# A nanobody against a fibronectin type-III domain of collagen VII

The binder covered a face of β-strands and adjoining loops on a fibronectin type-III domain of the human collagen alpha-1(VII) chain. Exposed leucines and a valine lay there beside polar and charged side chains and a glycine-rich loop.

Target sequence: ALGTLHVVQRGEHSLRLRWEPVPRAQGFLLHWQPEGGQEQSRVLGPELSSYHLDGLEPATQYRVRLSVLGPAGEGPSAEVTARTESPRV

Starting nanobody (VHH): EVQLVESGGGLVQPGRSLTLSCAASGFTVSNYYTGWYRQAPGKQRELVAAIRDTHPYYADSVKGRFTISRDNAKNSIYLQMNSLRPEDTALYYCARFPSYFRGDPFVWGQGTQVTVSS

A model of the two together, with the target as the first chain:
Amino acid sequence: ALGTLHVVQRGEHSLRLRWEPVPRAQGFLLHWQPEGGQEQSRVLGPELSSYHLDGLEPATQYRVRLSVLGPAGEGPSAEVTARTESPRV
Amino acid sequence: EVQLVESGGGLVQPGRSLTLSCAASGFTVSNYYTGWYRQAPGKQRELVAAIRDTHPYYADSVKGRFTISRDNAKNSIYLQMNSLRPEDTALYYCARFPSYFRGDPFVWGQGTQVTVSS
Repeated sequence: ALGTLHVVQRGEHSLRLRWEPVPRAQGFLLHWQPEGGQEQSRVLGPELSSYHLDGLEPATQYRVRLSVLGPAGEGPSAEVTARTESPRV
Repeated sequence: EVQLVESGGGLVQPGRSLTLSCAASGFTVSNYYTGWYRQAPGKQRELVAAIRDTHPYYADSVKGRFTISRDNAKNSIYLQMNSLRPEDTALYYCARFPSYFRGDPFVWGQGTQVTVSS
């Protein structure tokens, strides 16, 4: 099963994500969408329990969803919302 | 209607190559992660490779031997399989990965059989 998806660090263009390891995962499907914007996604290796999500817009709220990939396709998922930092002056 | 139709499977000798094709209809392949799973006899279905806008993903067991590619004009996905081994024997499925914020689910093809045998 997949536990809580945590945002453990926020940058101007990034969010660092963390979750409990999933021993029998075949991979993960990460989705993110900025407020008012288009969904993006990435397949992640099964060994990961953290990910540095970069290439994001500053000062922007993102919905982030992580799903476990397994033999039947998609398994359990978790979602978190977080805002990237404002640009430095 | 969303459909995925695989082709290109067959019987090949170890060390040879084979290209699988997957024709998609009812959606535009460039808007989704798409990829390949496989199921060997007596085993669970496993993820092999996936592709979208960035670097392709490969399972460790196939890295360096398999290459996934996409042809947007033909709305198709391919799996080039080189240096085939008997353990690559499986039913290979094309898949469209979900789009959560749009509400689009996983979609599977019916599979194409690859048999690697001396």

Residues are numbered sequentially along each chain, not by an antibody scheme. Every structure and every effect on binding was computed, and none was measured.

At the start, the binder's CDR1 and CDR2 loops met target residues S41 to G45. CDR3 reached across target L29, H31, E39, L69 and their neighbours, while the framework touched target Q26, P71 and G73. Each candidate was made from the best design so far and compared with it.

## 1. P56I

The predicted binding outlook for P56I was positive. Neither proline nor isoleucine at this CDR2 position held a steady target contact. Nearby, binder Y57 gained packing against target P46, while binder A50 lost target V43. Removing proline's backbone constraint may have let the loop settle differently. The mutation was carried forward.

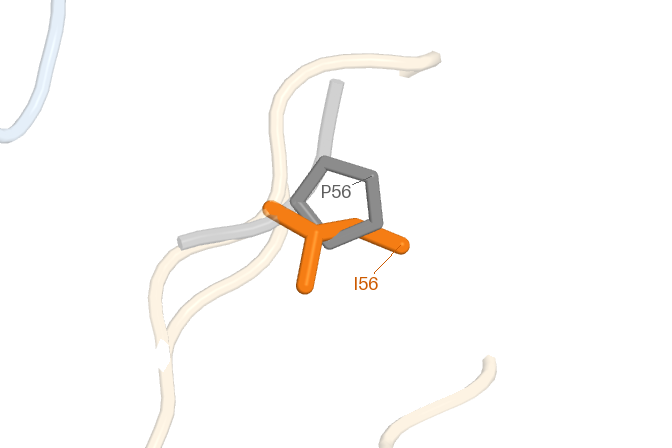
P56I, with the old side chain gray and the new one orange; target residues, blue in the close-ups, were too distant to draw here. Here and below, any dashes link polar atoms that lie close in one sampled model; a bond that most other predictions lack is treated as absent in the text.

## 2. S99D and R102L

The S99D/R102L variant was predicted to bind about as well. In CDR3, S99 had hydrogen-bonded to target E39, whereas aspartate rested against it, bringing like charges together, and binder Y100 lost its backbone bond to E39. R102 had only grazed E39, and leucine made no lasting contact. The contacts did not explain why this unfavorable-looking chemistry was tolerated. Neither mutation was kept.

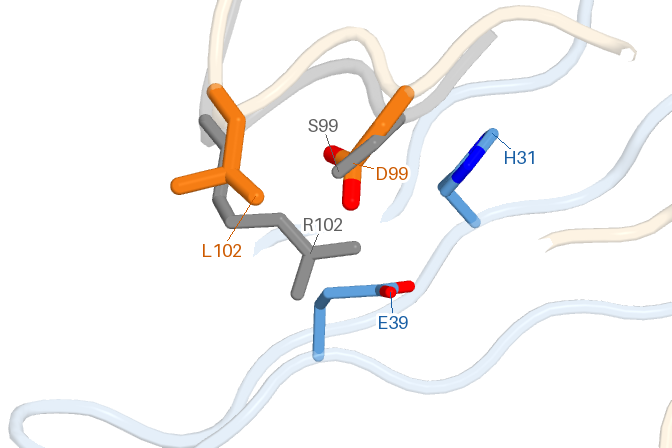
S99D and R102L beside target H31 and E39.

## 3. S99D and F106S

When introduced together, S99D and F106S were predicted to impair binding severely. The variant could not be placed reliably on the target, so its contacts were unknown. Previously, S99 had bonded to target E39, and F106, also in CDR3, had covered target L69, G73 and E74. Since S99D had been tolerated alongside R102L, losing the ring seemed the likelier cause, though neither mutation was tested alone. Both were dropped.

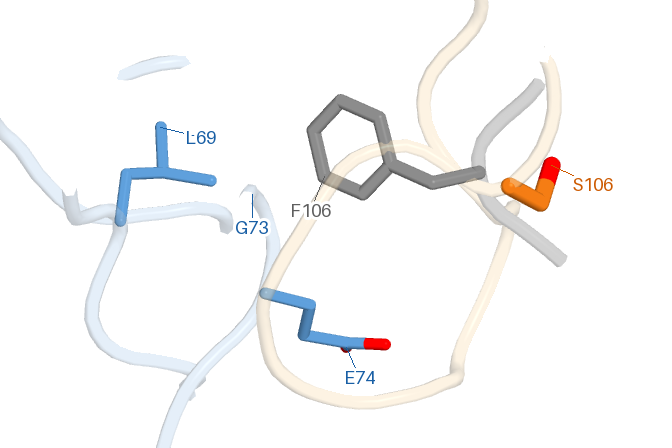
F106S laid onto the earlier design's pose, with target L69, G73 and E74.

## 4. F97I

In the model, F97I made the binder far less sticky toward the target. The CDR3 phenylalanine had spanned a hydrophobic patch formed by target L29, V43 and L69. Isoleucine reached only L29, and binder P98 lost its own contact with that leucine. A shorter, β-branched side chain probably could not bridge the patch. F97 stayed.

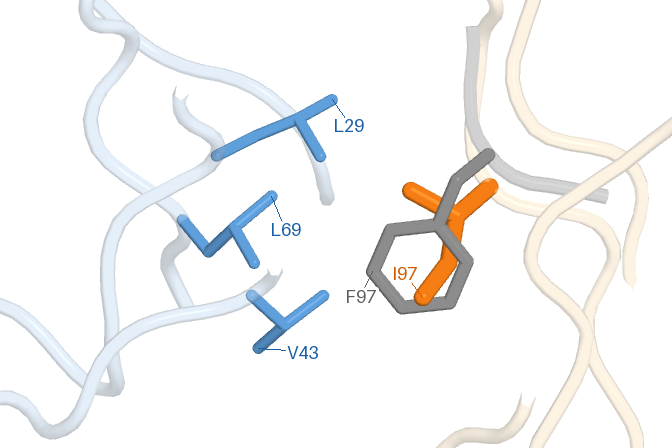
F97I with target L29, V43 and L69.

## 5. P98S and F106M

In silico, P98S with F106M left affinity about the same. In CDR3, S98 kept the backbone bond to target H31 and replaced proline's packing on target L29 and E74 with hydrogen bonds to E74. M106 held target G73 and E74 but lost L69. Binder F97 exchanged target V43 for E74, while binder A50 and Y57 picked up target V43 and L44, respectively. Gains and losses may have cancelled, and the pair was not adopted.

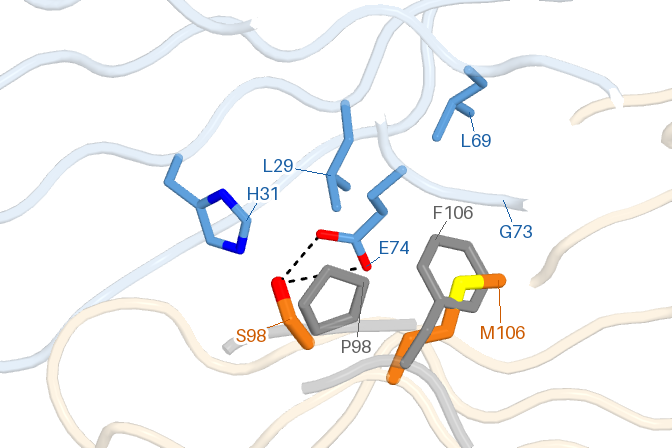
P98S and F106M among target L29, H31, L69, G73 and E74.

## 6. F106L

For F106L, the computed binding outlook was negative. Phenylalanine had lain against target L69, G73 and E74, but leucine touched only G73. Hydrophobicity alone seemed insufficient: a flat ring can cover the backbone exposed at a glycine and still reach its neighbours. F106 was retained.

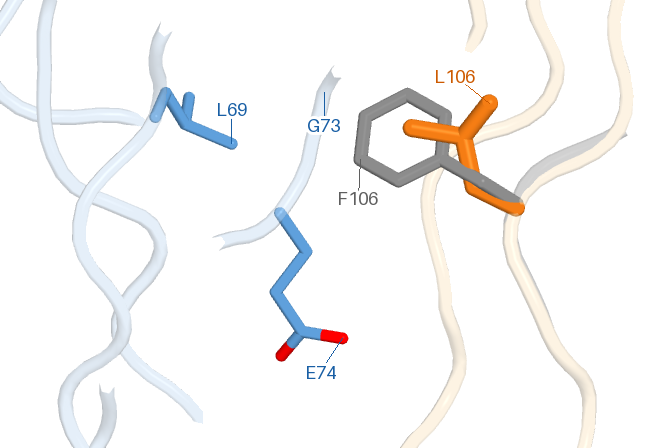
F106L with target L69, G73 and E74.

## 7. Y100Q

The Y100Q variant was expected to bind about as well as the best design so far. Glutamine preserved this CDR3 position's packing on target H31 and R65 and its backbone bond to target E39. It gave up a hydrogen bond to target E79 but added bonds to R65 and E74, plus a backbone bond to H31. This polar area apparently did not require a ring. Y100 stayed.

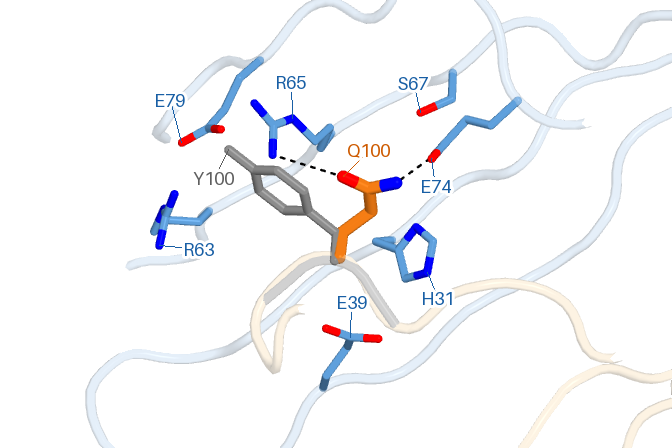
Y100Q amid target H31, E39, R65, E74 and E79.

## 8. P105G

Placed in this binder, P105G improved predicted binding. Neither residue made steady contact with the target, so the contacts offered no explanation. Glycine may have allowed CDR3 a more comfortable backbone shape next to binder F106. P105G joined P56I in the best design so far.

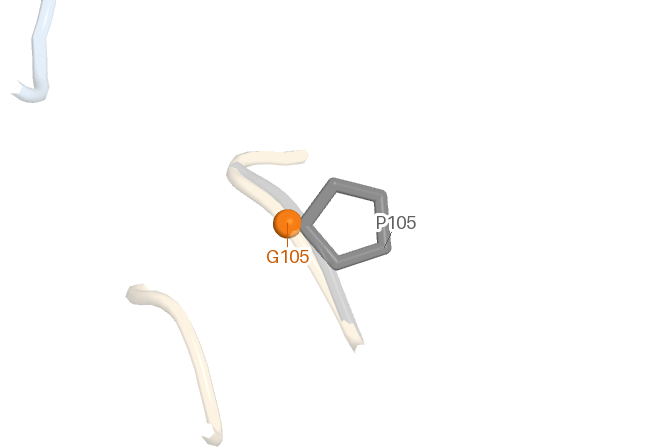
P105G, with no target residue near enough to draw.

## 9. F101Y

F101Y left the modelled binder about as sticky as before. In CDR3, F101 had touched target H31, W32, Q33, E39 and R63. Tyrosine kept only the packing on Q33 and E39 and the backbone bond to E39, suggesting that the ring's wider contacts contributed little. The mutation was set aside.

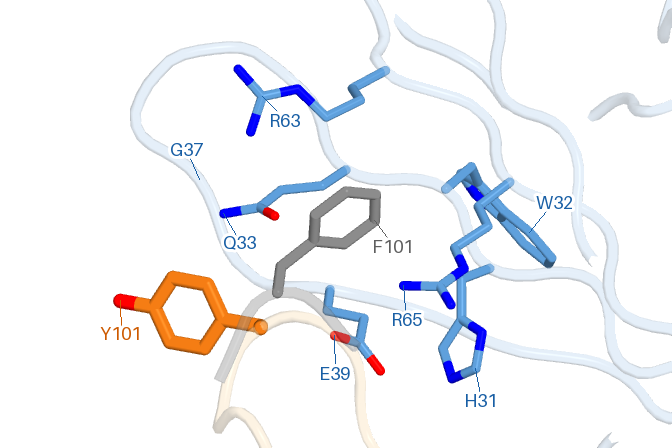
F101Y with target H31, W32, Q33, E39 and R63.

## 10. Y33L and R52H

By computation, Y33L with R52H made little difference to affinity. In CDR1, Y33 had rested on target S41, R42 and V43 and hydrogen-bonded to the V43 backbone. Leucine kept only the packing on R42 and V43. In CDR2, R52's hydrogen bond to target S41 gave way to a glancing histidine contact. Binder Y100 gained packing on target E79. The lost bonds appeared dispensable or compensated, and neither mutation was kept.

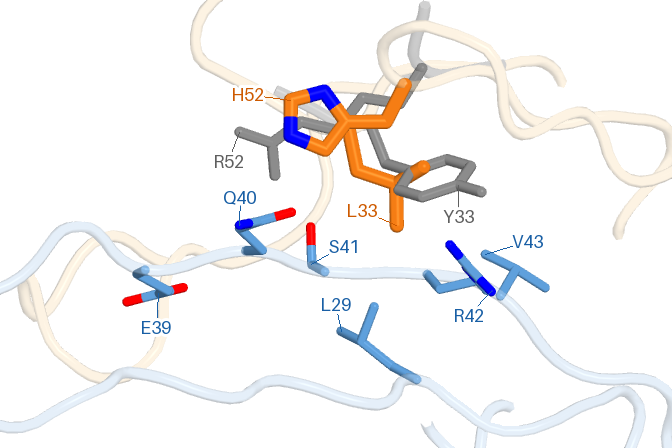
Y33L and R52H near target S41, R42 and V43.

## 11. F106H

The modelled binding outlook for F106H was strongly negative. Histidine stayed against target G73 and E74 and bonded to the E74 backbone, and binder W108 gained target A72, but the contact with target L69 disappeared. Methionine had also lost L69 in candidate 5 without a net penalty, so the cost may have come partly from burying a polar ring. F106 remained.

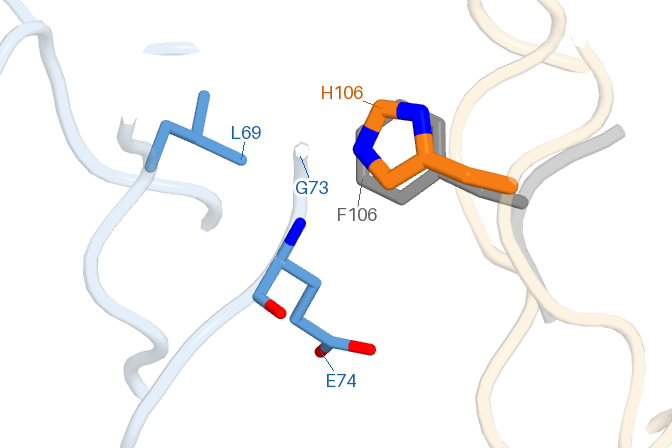
F106H beside target L69, G73 and E74.

## 12. F101N

The F101N variant bound about equally well in the prediction. Asparagine lost the ring's packing on target H31, W32, Q33 and R63, but hydrogen-bonded to Q33 and kept both the packing and the backbone bond at target E39. As with tyrosine, that backbone bond may have mattered more than the side chain. The best design so far was unchanged.

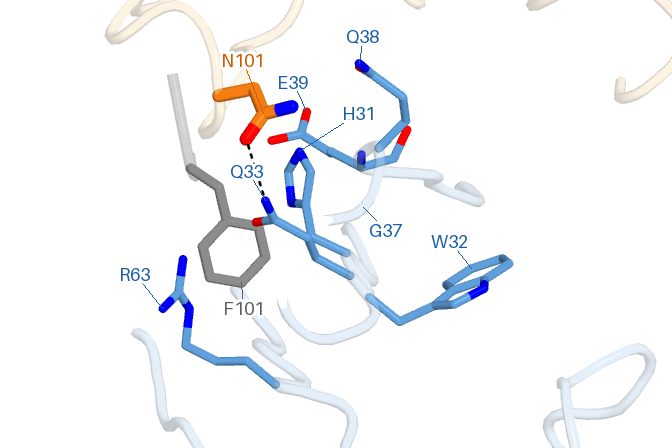
F101N with target H31, W32, Q33, E39 and R63.

## 13. Y33D and D104K

Introduced as a pair, Y33D and D104K were predicted to improve binding. D33 maintained packing on target S41, R42 and V43, and hydrogen-bonded to S41 instead of the V43 backbone. Binder L47 gained packing on target Q26. Position 104 in CDR3 reversed its charge without a steady target contact before or after. Aspartate might suit the neighbourhood of the positive target R42, but the gain could not be assigned to either mutation. Both were carried forward.

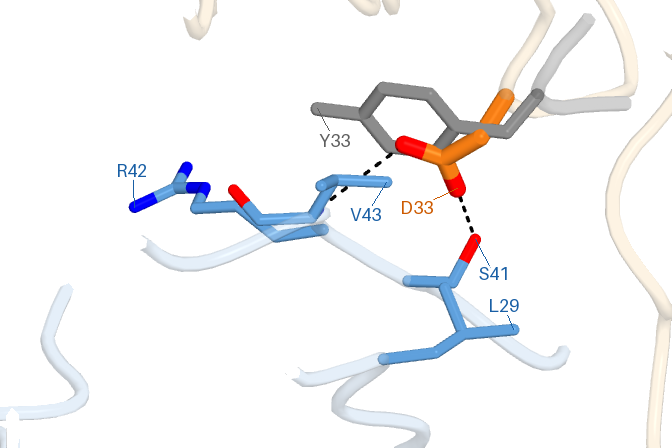
Y33D with target L29, S41, R42 and V43.

## 14. Y100N

As modelled, Y100N made the binder neither noticeably more nor less sticky. Asparagine preserved the backbone bonds to target H31 and E39 and the packing on target H31 and R65. Its side chain bonded to target H31, S67 and E74 in place of R65, which binder F101 now touched. Like glutamine, it seemed an adequate polar substitute, but Y100 was retained.

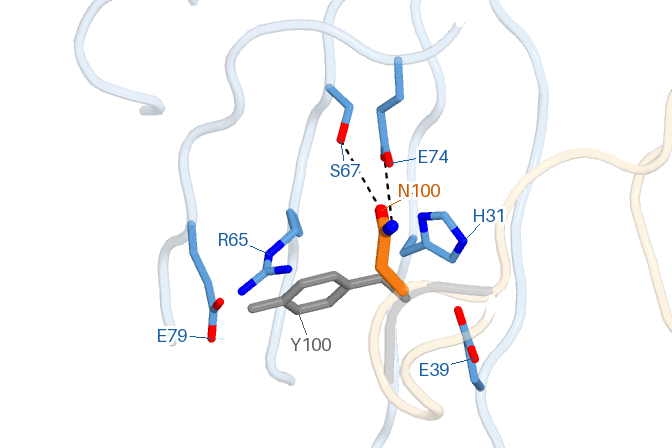
Y100N among target H31, E39, R65, S67 and E74.

## 15. D33I

In silico, D33I did not appreciably alter affinity. Isoleucine still lay against target S41, R42 and V43, although the hydrogen bond to S41 went, as did binder L47's packing on target Q26. This argued against a need for negative charge here and hinted that D104K had contributed to candidate 13. D33 stayed.

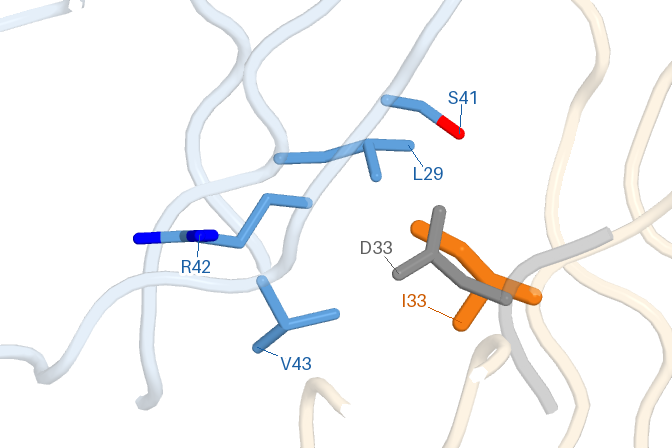
D33I with target L29, S41, R42 and V43.

## 16. F97V

F97V had a strongly negative predicted binding outlook. Like isoleucine, valine held target L29 but lost V43 and L69. Binder D33 and L47 also lost packing on target R42 and Q26, respectively. Again, a short branched side chain appeared unable to cover the hydrophobic patch, and the mutation was discarded.

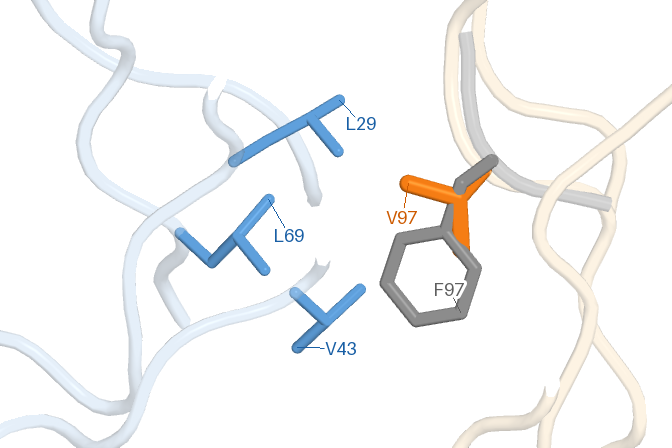
F97V beside target L29, V43 and L69.

## 17. D33W

The D33W variant was computed to bind about as well. Tryptophan kept aspartate's contacts with target S41, R42 and V43 and added a bond to the S41 backbone. Elsewhere, binder R45 lost its bond to the target P71 backbone, and binder L47 and A50 lost packing on target Q26 and V43. The position seemed to accept bulk without profiting from it, and D33 remained.

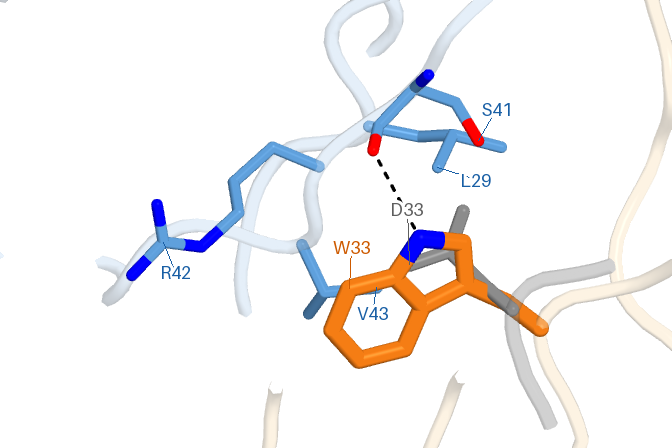
D33W with target L29, S41, R42 and V43.

## 18. S99Y

Once in this binder, S99Y greatly impaired predicted binding. Serine's hydrogen bond to target E39 gave way to tyrosine packing on that residue and bonding to its backbone. Binder R102 also gained a backbone bond to E39. These contacts did not account for the drop, though the tolerance of aspartate in candidate 2 suggested that tyrosine was too bulky. S99 was kept.

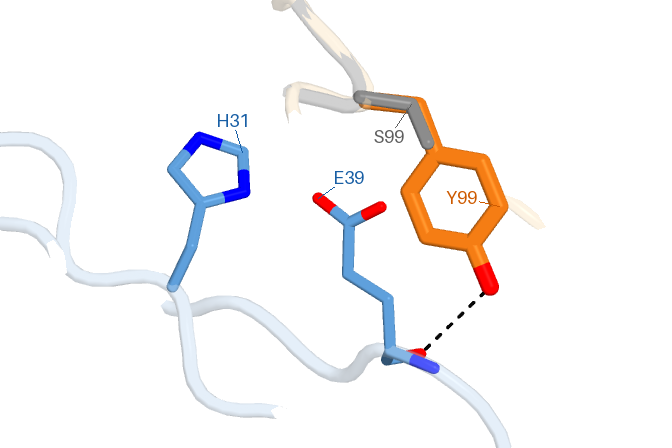
S99Y near target H31 and E39.

## 19. F97M and F101W

Together, F97M and F101W left predicted stickiness about the same. M97 lost target L29 but held V43 and L69, which isoleucine and valine had both missed, and binder D33 picked up L29. W101 kept phenylalanine's contacts and extended to target V64 and R65. Methionine's reach may have sufficed, or tryptophan may have offset a loss. The pair was not adopted.

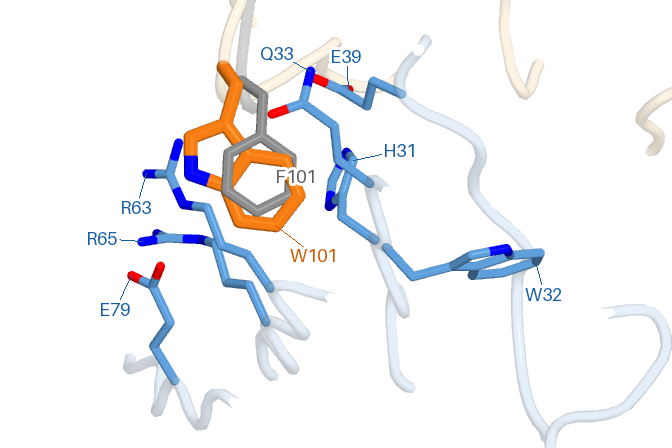
F101W with target H31, W32, Q33, E39, R63 and R65.

## The best design and what the target favored

Candidate 13 was the best overall, carrying Y33D, P56I, D104K and P105G. It was predicted to bind far better than the starting nanobody, and its interface was modelled with confidence.

Final sequence: EVQLVESGGGLVQPGRSLTLSCAASGFTVSNYDTGWYRQAPGKQRELVAAIRDTHIYYADSVKGRFTISRDNAKNSIYLQMNSLRPEDTALYYCARFPSYFRGKGFVWGQGTQVTVSS

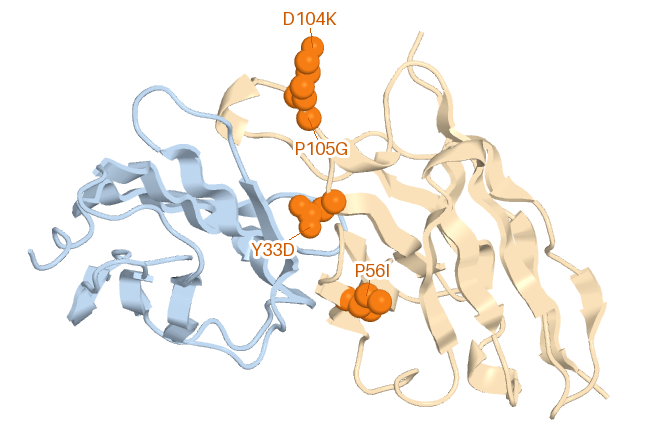
The whole final complex, with the target pale blue, the binder pale orange and the side chains that differ from the start as orange spheres.

The predictions favored a CDR3 with long or broad hydrophobic side chains at two positions: binder 97 over target L29, V43 and L69, and binder 106 over target L69, G73 and E74. Phenylalanine served at both, and methionine was tolerated at each, though only tested alongside another mutation. A small polar residue suited binder 99, facing target E39.

Binder 98, 100 and 101 kept backbone bonds to target H31 or E39 while accepting different side chains, including amides at 100 and 101. Binder 33 accommodated acidic, aliphatic and aromatic residues against target R42 and V43. Every improvement included a loop position with no steady target contact, so such positions appeared worth varying.

The predictions disfavored short β-branched residues at binder 97, leucine or histidine (and probably serine) at 106, and a side chain as bulky as tyrosine at 99.